Interviewer: The target is a bacterial DUF4178 domain-containing protein. What is its binding site like?

Designer: It is a strongly acidic surface of strands and loops, dotted with aromatic residues. All structures and binding outcomes here are computed rather than measured.

Interviewer: The target sequence, possibly a single domain, is: MAFGFFKKKKKEENKTPHYDPNNIRITDIRAGFFLEYDAKTWEVTEEYEYDWGDNEFSYSFLLRSASEEIYLSLENEGELEIALTNKIRLIKLGEDLDDQIAENKRPPKTITYEGVKYYRDNESPGYYRNTATTKREESIEMITWDYYDDDEEKTISIEQFGEREFEAYIGHYVEEYEFSNILPSSEPPIAL

The starting antibody Fv, numbered sequentially along each chain, is: VH: EVQLVQSGAEVKKPGSSVKVSCKASGGTFSKRILSWVRQAPGQGLEWMGGIIIKVGTTNYAQKFQGRVTITADESTSTAYMELSSLRSEDTAVYYCARVFKYRNVLTSWGQGTLVTVSS VL: NFMLTQPHSVSESPGKTVTISCTRSSGSITSYRVYWYQQRPGSAPTTVIYRNSRRASGVPDRFSGSIDSSSNSASLTISGLKTEDEADYYCQSFDSSRRSLVFGGGTKLTVL

The first trial is heavy-chain T28S+N104G. T28 hydrogen-bonds to target D151, and N104 grazes target E79. Which way does affinity shift?

Designer: Downward; predicted affinity drops sharply. No reliable pose emerges, so contacts cannot explain the loss, and neither substitution can be singled out.

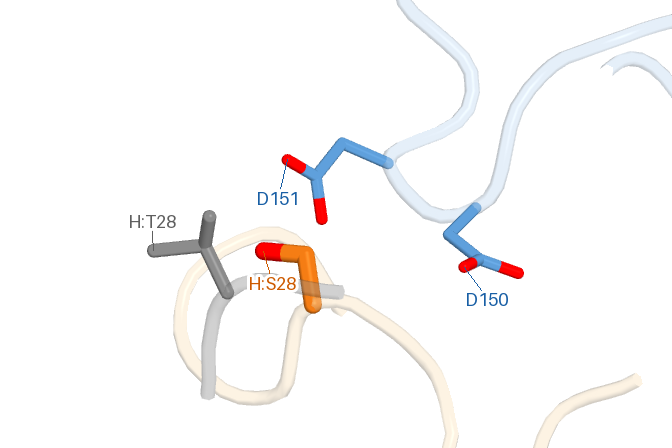
Heavy-chain T28S is overlaid on the earlier pose near target D150 and D151, with the old side chain gray, the new one orange and target residues blue. Only one of the repeated predictions is pictured each time, with dashes for its possible hydrogen bonds; some don't hold up in repeat predictions, and the text doesn't count them.

Interviewer: Heavy-chain Y102 rests against target E81 and Y173 and hydrogen-bonds to E175. Would Y102F strengthen the grip?

Designer: No, predicted binding stays roughly where it is. Phenylalanine keeps the packing without the hydrogen bond, suggesting that the hydroxyl adds little. The parent sequence, our best so far, changes only upon improvement, so tyrosine stays.

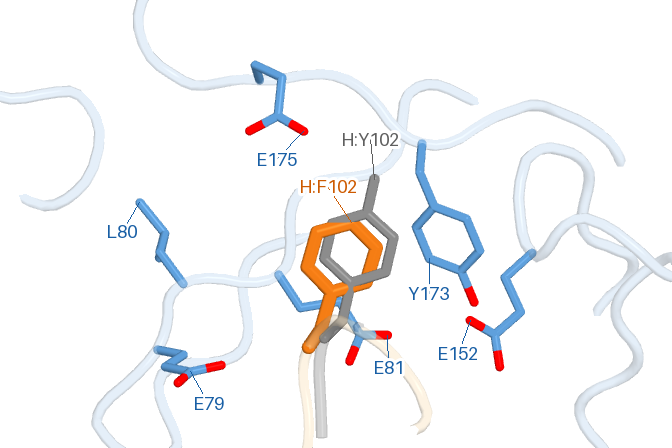
Heavy-chain Y102F is shown with target E81, Y173 and E175.

Interviewer: Heavy-chain F100 lies against target Y148 and E152. How does F100I affect the bound state?

Designer: The modelled complex is greatly destabilised, with no dependable pose. A branched side chain probably cannot replace the flat ring here.

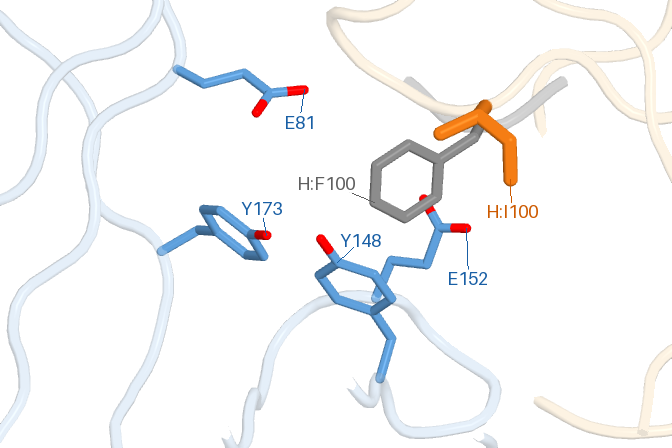
Heavy-chain F100I is shown with target Y148 and E152.

Interviewer: Back at heavy-chain Y102, beside target E81, Y173 and E175, where does Y102I send affinity?

Designer: Far downward in the prediction, and the pose is uncertain. Since phenylalanine is tolerated, the aromatic ring seems to be what matters.

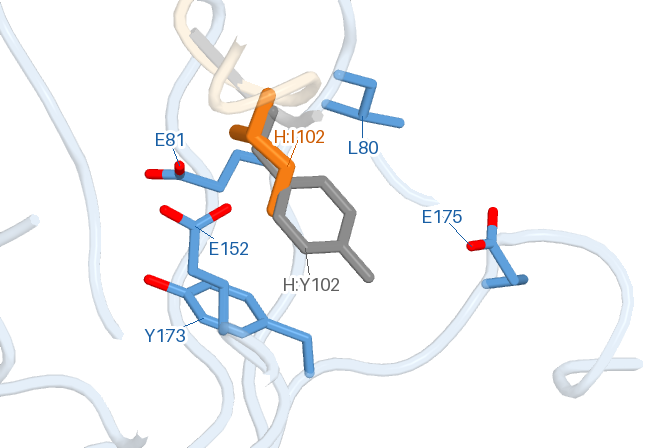
Heavy-chain Y102I is shown with target E81, Y173 and E175.

Interviewer: Heavy-chain N104, in CDR-H3, only brushes target E79. Would N104P tighten binding?

Designer: Yes, predicted binding is much stronger, and this becomes the parent sequence. Proline nestles against target F3 and E77, while heavy-chain I52 and light-chain F94 reach target A2 and F3, respectively. A few contacts elsewhere disappear. Proline restricts the backbone and may hold the loop in a useful shape, which also fits the poor showing of the pair containing flexible glycine.

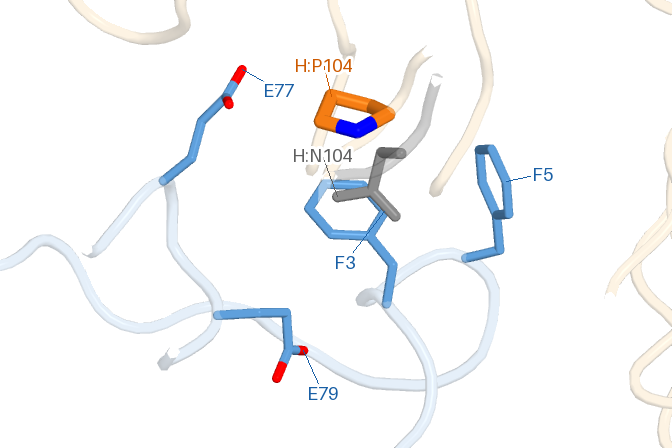
Heavy-chain N104P is shown with target F3, E77 and E79.

Interviewer: Light-chain R33 forms a salt bridge with target E56 and contacts N76 and E77. What does R33S do to the bound state?

Designer: It is predicted to be destabilised. Serine keeps only a hydrogen bond to target E77, and heavy-chain P104 loses its packing. This acidic patch probably needs arginine's charge and reach.

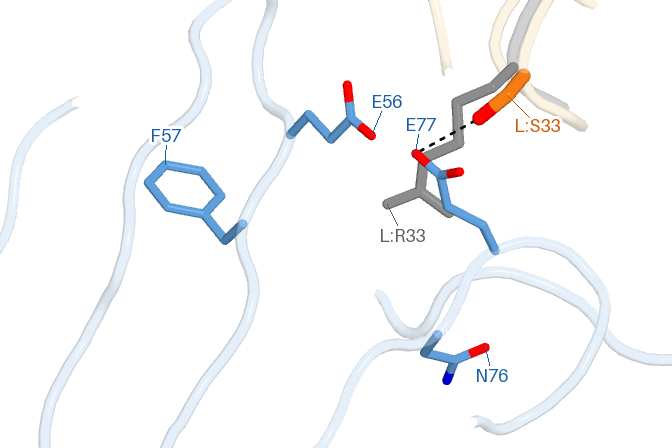
Light-chain R33S is shown with target E56, N76 and E77.

Interviewer: Heavy-chain T58 just reaches target F6. Which way does T58R move affinity?

Designer: Neither way; computed affinity is about the same. Arginine finds no lasting partner, so extra positive charge alone seems insufficient. Threonine stays.

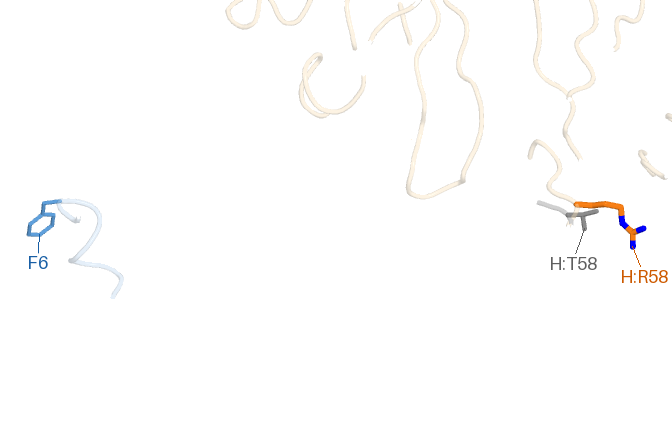
Heavy-chain T58R is shown with target F6.

Interviewer: Heavy-chain V55, in CDR-H2, has no consistent target contact. Would V55E strengthen the grip?

Designer: Yes, it strengthens predicted binding and joins the parent sequence. Glutamate makes no consistent contact either, so the interface does not explain the gain.

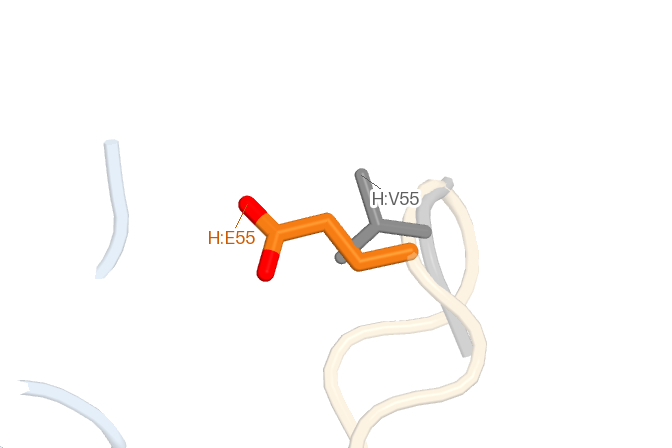
Heavy-chain V55E is shown with no target residue close enough to draw.

Interviewer: Light-chain R33 now forms salt bridges with target E56, E75 and E77, while light-chain R99 has no regular partner. How does R33S+R99Y affect the complex?

Designer: The modelled complex is greatly destabilised. Serine hydrogen-bonds to target E77, tyrosine finds no lasting contact, and heavy-chain R32 and R103 lose salt bridges. This agrees with R33S alone, although the share due to R99Y is unknown.

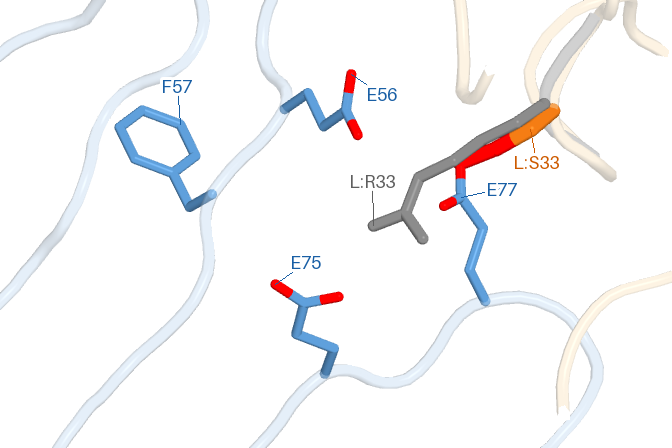
Light-chain R33S is shown with target E56, E75 and E77.

Interviewer: Light-chain S53 skims target W52 and E56, and light-chain S96 makes no persistent contact. Where does S53V+S96D take affinity?

Designer: Upward; predicted affinity rises, and both enter the parent sequence. Valine fits against target W52, D54 and E56, while aspartate stays unengaged. Light-chain R51 gains a salt bridge to target E81, and light-chain N52 a hydrogen bond to target E56. Nonpolar contact with the tryptophan may help, but neither substitution is tested alone.

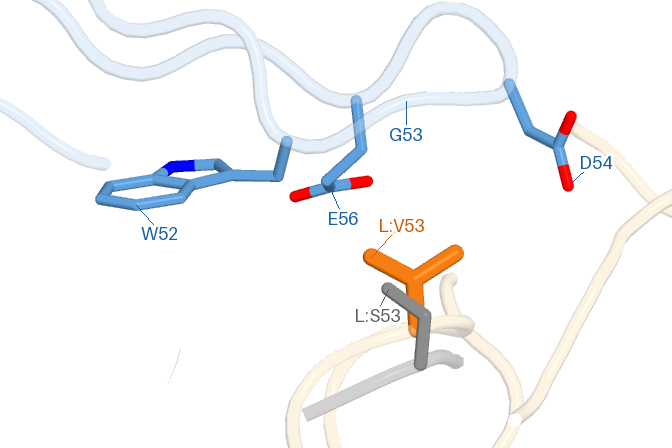
Light-chain S53V is shown with target W52, D54 and E56.

Interviewer: Light-chain R33 still pairs with target E56, E75 and E77. Would R33D improve the hold?

Designer: No, the predicted grip weakens greatly. The pose shifts, and although aspartate pairs with target K9, it sits near target E56 and E77, which probably repel it. Heavy-chain P104 and light-chain Y32 and Y35 also lose contacts with target E77.

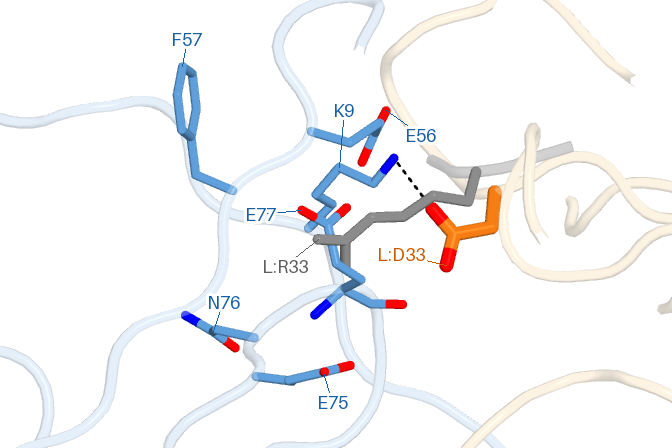
Light-chain R33D is shown with target K9, E56 and E77.

Interviewer: Light-chain R54 lies against target W52 and S124, hydrogen-bonds to the latter and forms a salt bridge with D146. What is the impact of R54N on the bound state?

Designer: It is strongly destabilised in the prediction. Asparagine retains only the hydrogen bond, apparently lacking the length for the packing as well as the charge for the salt bridge.

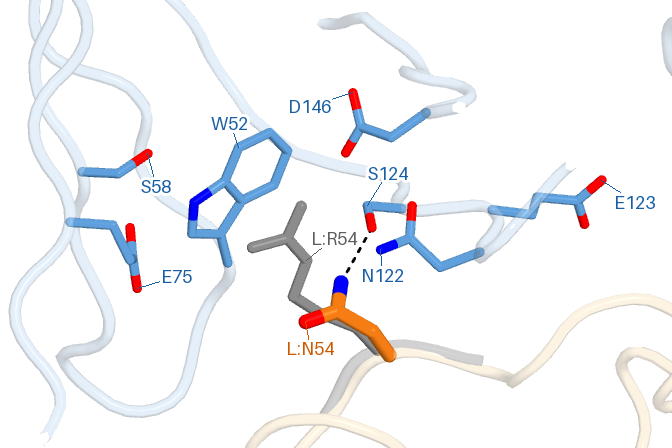
Light-chain R54N is shown with target W52, S124 and D146.

Interviewer: Consider heavy-chain K101A + light-chain R51Y. K101 bonds through its backbone to target F3 and E152, while R51 pairs with target E75, E77 and E81. Which way does affinity go?

Designer: Downward; computed affinity falls steeply. Alanine keeps the contacts with target E152 but loses F3. Tyrosine touches target E75 and hydrogen-bonds to E81, with no salt bridges. Losing charge among these glutamates is a plausible cause, though the substitutions cannot be separated.

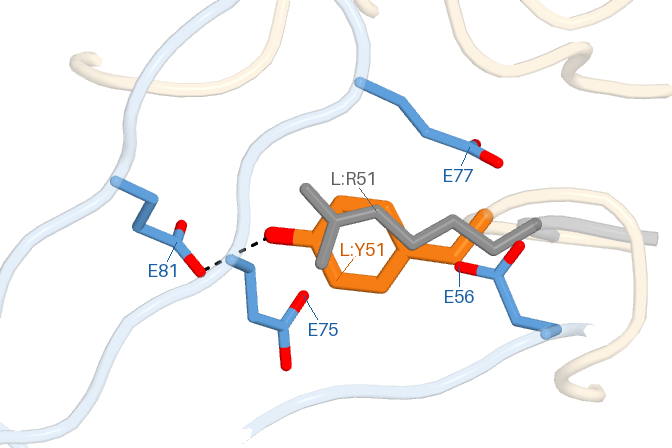
Light-chain R51Y is shown with target E75, E77 and E81.

Interviewer: Heavy-chain R103 pairs with target E81 and D121 and hydrogen-bonds to Y148, while light-chain D96 has no stable contact. Would heavy-chain R103Y + light-chain D96P strengthen binding?

Designer: No, binding is expected to be much weaker. Tyrosine merely leans on target E81, and proline finds no partner. The lost salt bridges may be responsible, but proline could also disturb its own loop.

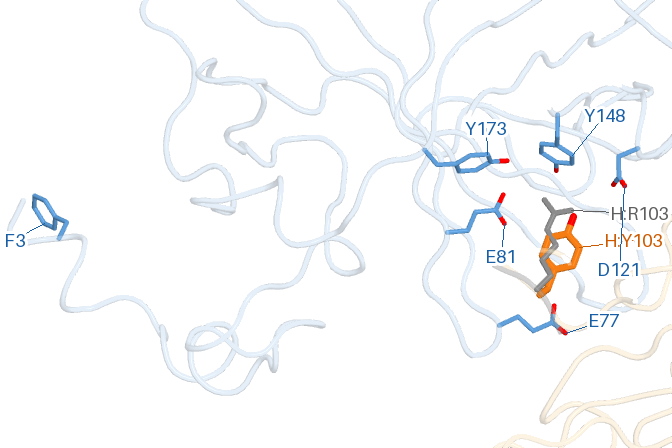
Heavy-chain R103Y is shown with target E81, D121 and Y148.

Interviewer: Light-chain Y32 sits against target E77 and G78. How does Y32R affect the bound state?

Designer: Its predicted stability is essentially unaltered, so tyrosine stays. Arginine touches target E77 and hydrogen-bonds to its backbone without forming a salt bridge, probably an even trade.

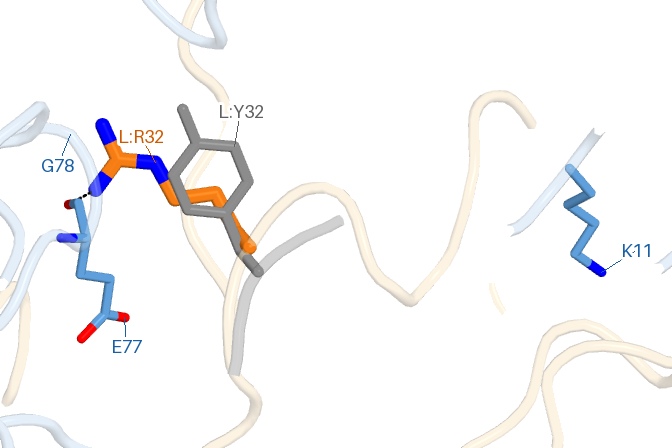
Light-chain Y32R is shown with target K11, E77 and G78.

Interviewer: Which design is best overall?

Designer: The one carrying heavy-chain V55E+N104P and light-chain S53V+S96D. It is predicted to bind far better than the start, with a confidently modelled interface. Its sequence is: VH: EVQLVQSGAEVKKPGSSVKVSCKASGGTFSKRILSWVRQAPGQGLEWMGGIIIKEGTTNYAQKFQGRVTITADESTSTAYMELSSLRSEDTAVYYCARVFKYRPVLTSWGQGTLVTVSS VL: NFMLTQPHSVSESPGKTVTISCTRSSGSITSYRVYWYQQRPGSAPTTVIYRNVRRASGVPDRFSGSIDSSSNSASLTISGLKTEDEADYYCQSFDDSRRSLVFGGGTKLTVL

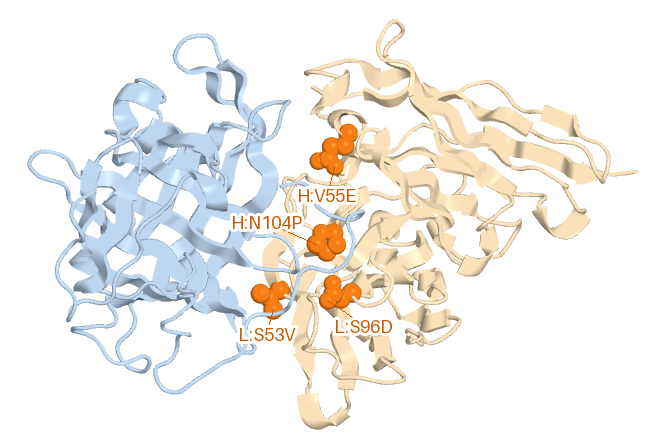
The final complex shows the target in pale blue and the binder in pale orange, with side chains that differ from the start as orange spheres.

Interviewer: What does this target want from a binder?

Designer: The predictions favor long, positive side chains placed where they reach the target's acids. Light-chain R33, facing target E56, E75 and E77, and light-chain R54, facing target W52 and D146, have the clearest support. Light-chain R51 and heavy-chain R103 appear to serve likewise, though that evidence comes from paired substitutions.

In the heavy-chain CDR-H3 loop, they favor phenylalanine at 100, an aromatic ring at 102 and proline at 104. Light-chain V53 offers compact nonpolar packing but is supported only together with light-chain D96, and heavy-chain E55 helps for no visible reason.

They argue against replacing those rings with isoleucine, shortening or neutralising the engaged arginines, and putting an acid at light-chain 33. Extra arginines that form no salt bridge bring no predicted gain.